# Substitutions in a minibinder against an ADF-H domain-containing protein

The target is an ADF-H domain-containing protein from Saccharomycetales.

Target sequence: MEALIYHIDTSSYEIKAETDVITSLEDLVDEVPDSSPRFILLSYPITLQDGRKSSPLVLVYFRPQTSTQEGKMLYAGAVELFRNKAGVSKVLDIDEEEELLDIPDLLQH

Starting binder sequence: GESERFRRALSGFSAEEIERFKGLFPLGPNLTEGGVVFLAQLVVALTDDQIRRWARDMWEDTGEPEKAAEKGELLVAYKRMIQEKLAQ

Modelled complex:
Amino acid sequence: MEALIYHIDTSSYEIKAETDVITSLEDLVDEVPDSSPRFILLSYPITLQDGRKSSPLVLVYFRPQTSTQEGKMLYAGAVELFRNKAGVSKVLDIDEEEELLDIPDLLQH
Amino acid sequence: GESERFRRALSGFSAEEIERFKGLFPLGPNLTEGGVVFLAQLVVALTDDQIRRWARDMWEDTGEPEKAAEKGELLVAYKRMIQEKLAQ
Repeated sequence: MEALIYHIDTSSYEIKAETDVITSLEDLVDEVPDSSPRFILLSYPITLQDGRKSSPLVLVYFRPQTSTQEGKMLYAGAVELFRNKAGVSKVLDIDEEEELLDIPDLLQH
Repeated sequence: GESERFRRALSGFSAEEIERFKGLFPLGPNLTEGGVVFLAQLVVALTDDQIRRWARDMWEDTGEPEKAAEKGELLVAYKRMIQEKLAQ
């Protein structure tokens, strides 16, 4: 798997990648902040019901419940812009960092 | 690039119109010029229904959900006004 974390830079109002490629869900949990939203572009290998293998690119919209009102406002407004620019059709909404470990199950449904 | 296009479009609004736009967002009066330009870009990028949902989410989080519908419709109106300025 590969993941990149993006944030909105509030000094420039640009959406920027903040890390090198992350290669495990456990590392992803360790990298996300406790109280600020993030956009995460994730490619995760799955096996389809017909046995074919795929690594679809998805947007994980991470928004912890402890986020500030400004953070929630900015990211909620920007999520569709980011999804379109990244060329991604599927969005997973995640509001707890440990829920990131459930992504393989979310991708099966 | 895109920030400059929107900054130019917003320069065509009165100071009162800009203050009303800022008031459609919780904590909007505290935004810098860069923040206002960014929010204008978001408003234009969204569909009308996405704007209404965004307004609902923002104002429910403040504990003032009754404001959401009016603020959402005003944001949709600002979307059209900004689009007109961008076309000039």

Every structure and binding outcome here is predicted by computation, and none is measured in an experiment.

## Binder helices 4 and 1

Q: How does the starting binder respond to M58V in its helix 4?

A: Computed binding goes down. Binder M58 rests against target M73, whereas the mutant cannot be placed reliably on the target. Short, branched valine may lack methionine's reach. The starting design remains the current lead.

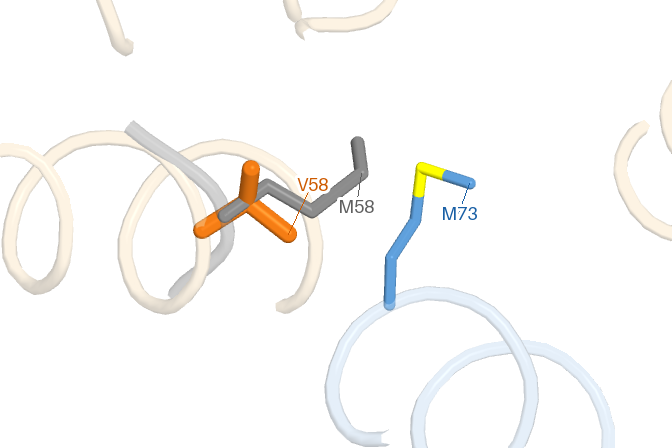
M58V is laid onto the earlier design's pose, with the old side chain in gray, the new one in orange and target M73 in blue. Here and below, any dashes link polar atoms that lie close in one sampled model; the text follows the consensus of the predictions, so the two can differ.

Q: What does S3R in binder helix 1 do?

A: It is predicted to be highly advantageous. Serine has no lasting contact with the target, but arginine hydrogen-bonds to the backbone of target Y13, presumably because its long side chain can reach that strand. A salt bridge also appears between binder D61 and target K72. This mutant becomes the current lead.

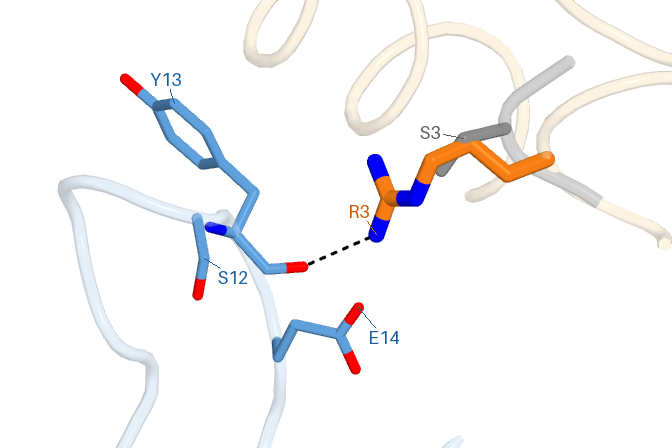
S3R is shown with target S12, Y13 and E14.

## Binder helix 3 and its surroundings

Q: What is the effect of L39M+L42I+T62A, in binder helices 3 and 4?

A: The predicted effect is positive. Binder L39 only grazes target L74, while the more flexible methionine settles against target M73. Isoleucine at 42 covers target G77 and A78 as leucine does, and position 62 still just brushes target Q69. Binder F38 also gains target A78. A closer nonpolar fit is plausible, though no single substitution can take the credit. All three carry forward.

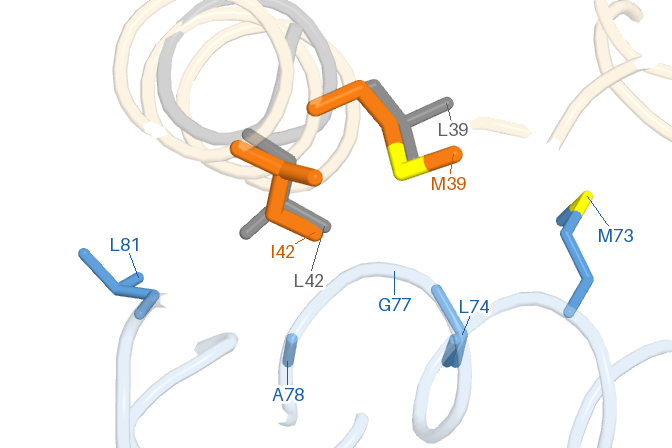
L42I and L39M are shown with target M73, L74, G77, A78 and L81.

Q: How does L46T, in the loop after binder helix 3, fare?

A: Computed binding goes down sharply. Leucine lies against target E80, while threonine makes only glancing contact with target G77. Binder F38 also loses target A78, and binder M39 loses target M73, suggesting that the smaller, more polar residue loosens the seating of helix 3. The current lead keeps L46.

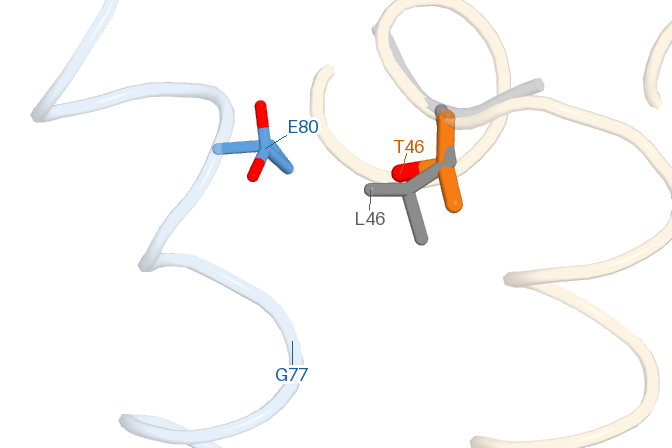
L46T is shown with target G77 and E80.

Q: What follows from L27K+F38Y+M39F, in a binder loop and helix 3?

A: The combination is predicted to be very damaging. Lysine at 27 gives up target Q69 but stays against target E70, adding a salt bridge. Tyrosine at 38 keeps target Y13 and L74 and hydrogen-bonds to the latter's backbone, but loses target I8 and A78. Phenylalanine at 39 meets target L74 as well as M73, which binder P26 now also touches. Burying new polar groups may cost more than their bonds repay, although the three effects cannot be separated. None is kept.

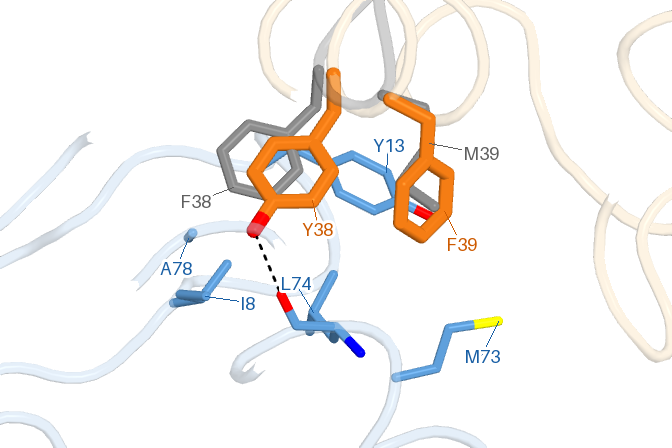
F38Y and M39F are shown with target I8, Y13, M73, L74 and A78.

Q: What happens with D61Q in binder helix 4?

A: The predicted effect is negative. Aspartate forms a salt bridge with target K72. Glutamine still lies against that lysine but is neutral, so the missing charge pair is the likely cost. Binder D61 stays.

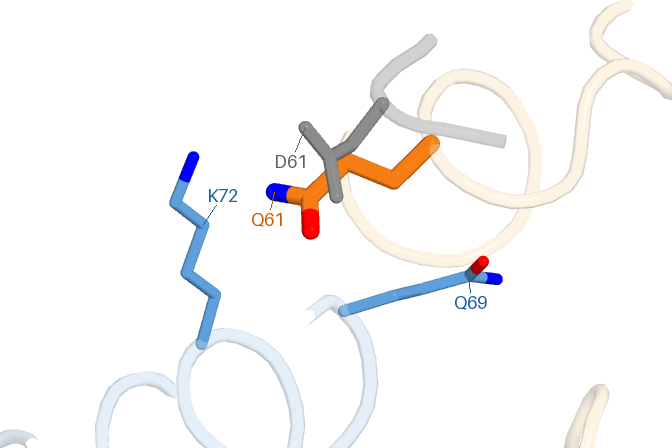
D61Q is shown with target Q69 and K72.

Q: How does F38L in binder helix 3 compare with the current lead?

A: Computed binding goes up. Phenylalanine touches target I8, Y13, L74 and A78, of which leucine keeps only Y13, and binder M39 loses target M73. In exchange, binder R3 gains target E14 and binder L31 gains target Y13. The smaller side chain may let the binder sit better against that strand. This mutant is now the current lead.

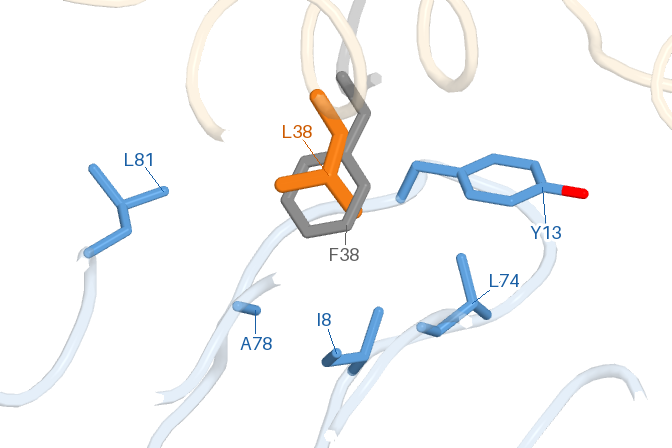
F38L is shown with target I8, Y13, L74, A78 and L81.

Q: What does T32N+G35Q+I42V do in binder helix 3 and the loop before it?

A: The predicted effect is strongly negative. Positions 32 and 35 go from faint contacts to firm ones: asparagine hydrogen-bonds to target Y13, and glutamine lies against target Y13 and L74 while bonding to target E70. Valine at 42 keeps target G77 but trades A78 for L81. Binder R3, L27 and L38 add contacts too. However, binder L31 leaves target Y13, binder Q41 leaves target L81, and the salt bridge to target K72 breaks. These losses may outweigh the gains, and the mutant is set aside.

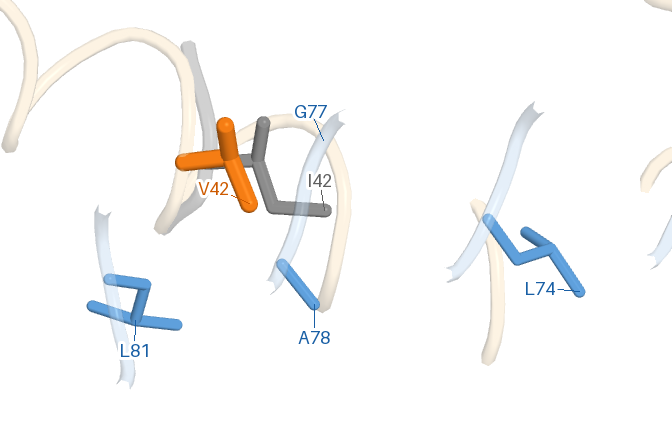
I42V is shown with target L74, G77, A78 and L81.

## Along the target's helical face

Q: How does D61A+A62V+Q83E, in binder helices 4 and 5, fare?

A: Computed binding goes down steeply. Alanine at 61 replaces the salt bridge to target K72 with a faint touch on target Q69. Valine at 62 loses alanine's marginal contact with Q69, and position 83 has no stable partner in either form. Binder F25 also parts from target M73. The lost charge is a reasonable suspect, given D61Q, but is not isolated here. The current lead is unchanged.

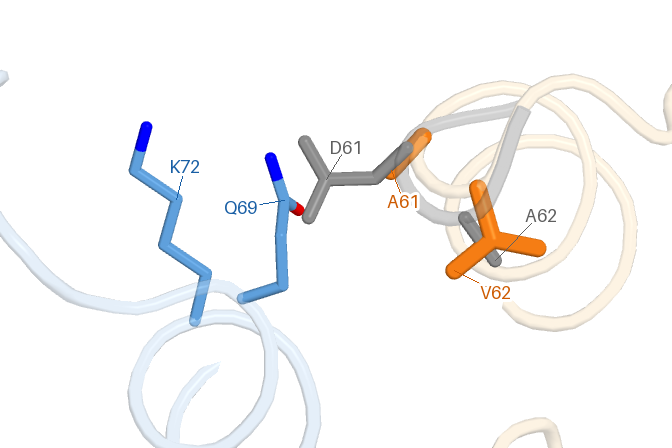
D61A and A62V are shown with target Q69 and K72.

Q: What is the effect of W54R in binder helix 4?

A: It is predicted to be severely damaging. Tryptophan lies over target A76 and G77 and hydrogen-bonds to the backbone of target M73. The mutant yields no trustworthy bound arrangement. Those small target residues probably offer a flat surface that suits a broad ring better than a flexible, charged chain. Binder W54 is retained.

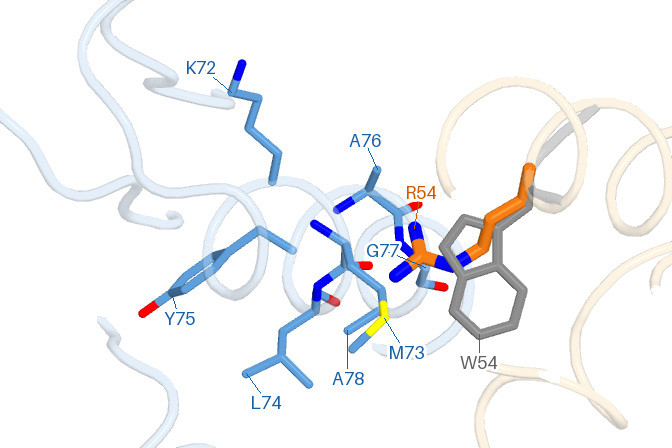
W54R is laid onto the earlier design's pose beside target residues K72 through A78.

Q: What happens with E2D+G34A+Q50H, in binder helices 1, 3 and 4?

A: The predicted effect is negative. Position 2 loses its slight contact with target K85. Alanine at 34 presses on target Y13, which glycine only skims, and histidine at 50 grazes target A76 in addition to E80. Binder L27 gains target Q69, while binder Q41 loses target L81. These mixed changes do not clearly explain the result, and none of the substitutions carries forward.

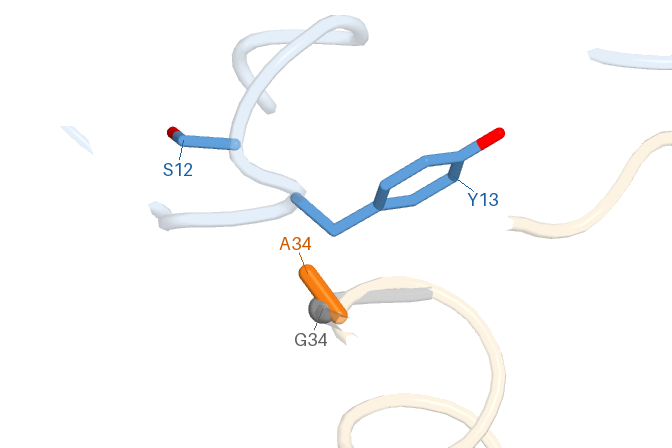
G34A is shown with target S12 and Y13.

Q: What does I42V in binder helix 3 do alone?

A: Computed binding goes down by a wide margin. Valine meets target G77 and A78 just as isoleucine does, so the local contacts offer no explanation. Farther away, binder D61 loses its salt bridge to target K72 and binder L27 gains target Q69, hinting that one missing carbon shifts the whole binder. This substitution could also account for the result of T32N+G35Q+I42V. Isoleucine stays.

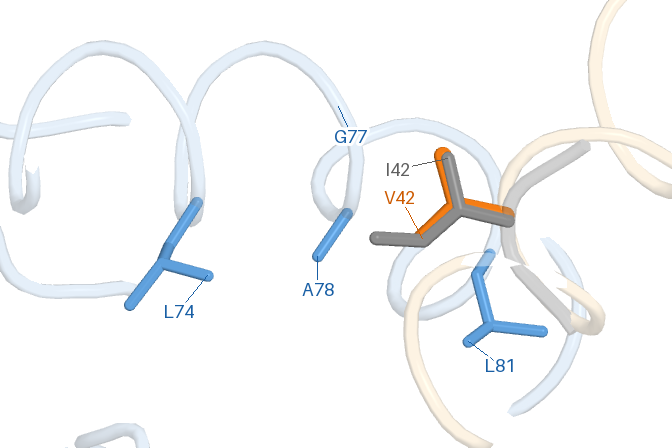
I42V is shown with target L74, G77, A78 and L81.

## The target's Y13 strand and neighboring helical surface

Q: How does the current lead respond to R3N in binder helix 1?

A: The predicted effect is large and negative. Arginine hydrogen-bonds to the backbones of target S12 and Y13 and rests on target E14. Asparagine holds no stable contact, and binder Q41 also loses target L81. Like serine, asparagine can donate hydrogen bonds but appears too short to deliver them here. Arginine is kept.

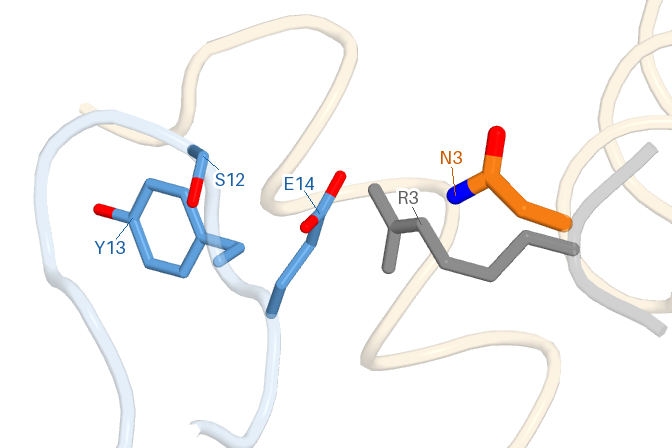
R3N is shown with target S12, Y13 and E14.

Q: What follows from G35W+W54F+D61Y, in binder helices 3 and 4?

A: This mutant is predicted to be highly damaging. Tryptophan at 35 makes fuller contact with target Y13 than glycine does. Phenylalanine at 54 keeps target G77 but loses A76 and, having no ring NH, the hydrogen bond to target M73. Tyrosine at 61 touches target Q69 in place of the salt bridge. Binder L27 replaces F25 against target M73, and binder L31 leaves target Y13. The new packing probably cannot make up for two lost polar links, though the blame cannot be apportioned. The current lead stands.

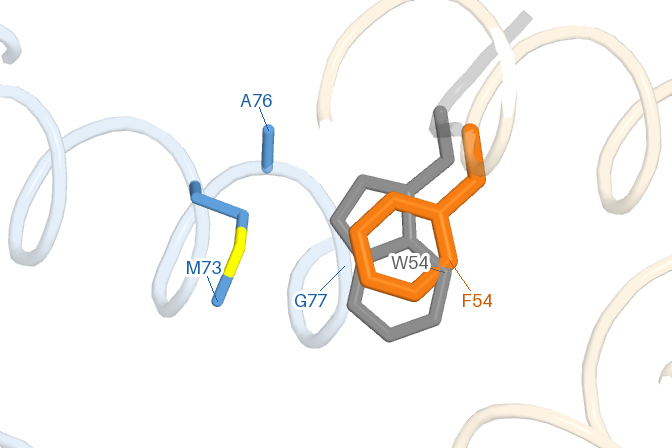
W54F is shown with target M73, A76 and G77.

Q: What does A62V in binder helix 4 do alone?

A: It is predicted to be tolerated, with essentially no change. Valine sits against target Q69, which alanine only brushes, and binder D61 adds a backbone hydrogen bond to the same residue, without evident benefit. A62V is therefore unlikely to explain the drop with D61A+A62V+Q83E by itself. The current lead keeps alanine.

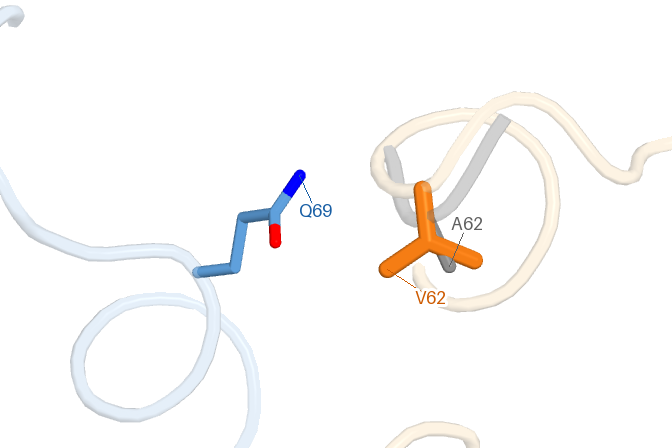
A62V is shown with target Q69.

Q: How does A45R in binder helix 3 fare?

A: Computed binding goes down drastically. Alanine fits against target L81, while the mutant has no dependable placement on the target. A long, charged side chain probably crowds this close nonpolar contact. Alanine stays.

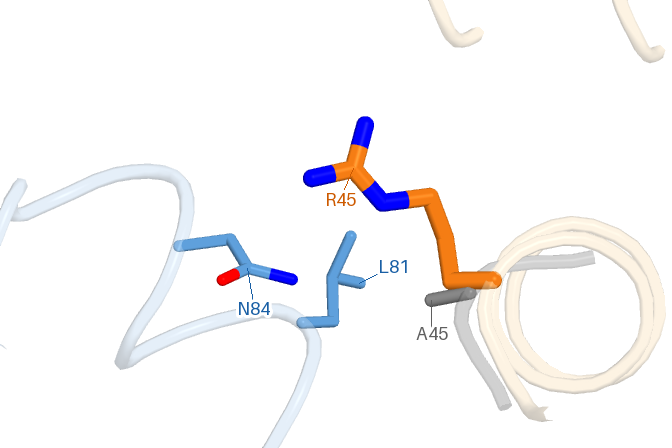
A45R is laid onto the earlier design's pose beside target L81 and N84.

## The whole interface

The best design overall carries S3R+F38L+L39M+L42I+T62A. Its interface is modelled with confidence, and its predicted binding is far better than that of the starting binder.

Final binder sequence: GERERFRRALSGFSAEEIERFKGLFPLGPNLTEGGVVLMAQIVVALTDDQIRRWARDMWEDAGEPEKAAEKGELLVAYKRMIQEKLAQ

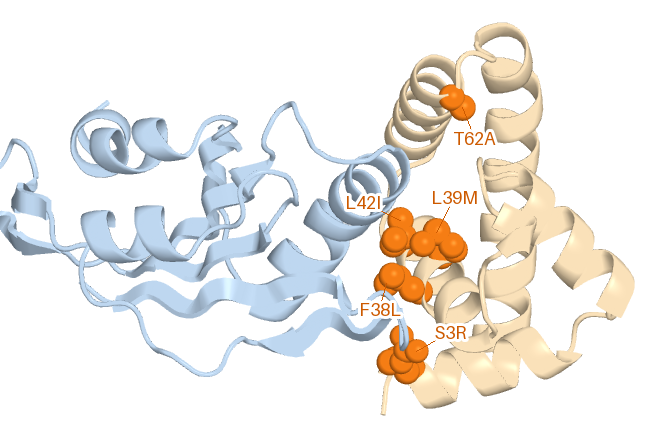
The final complex shows the target in pale blue and the binder in pale orange, with side chains that differ from the start as orange spheres.

The predictions favor a closely fitted nonpolar surface against the target's helical face. Over the small target residues A76, G77 and A78, they prefer tryptophan at binder position 54, which adds a hydrogen bond to the target backbone, and isoleucine rather than valine at 42. Around these, binder F25 and M58 meet target M73, binder M39 meets target L74, binder L46 meets target E80, and binder Q41 and the small A45 meet target L81.

Two polar anchors are also favored: a long arginine at binder position 3 for the backbone of target S12 and Y13, and aspartate at 61 for target K72. Against target Y13, leucine is preferred to phenylalanine at binder position 38, with binder L31 alongside.

The predictions argue against shortening binder residues 3, 42, 46 or 58, placing arginine at 45 or 54, and neutralizing 61. Added contacts alone are a poor guide, since several mutants gain them while losing established ones, and their computed binding goes down.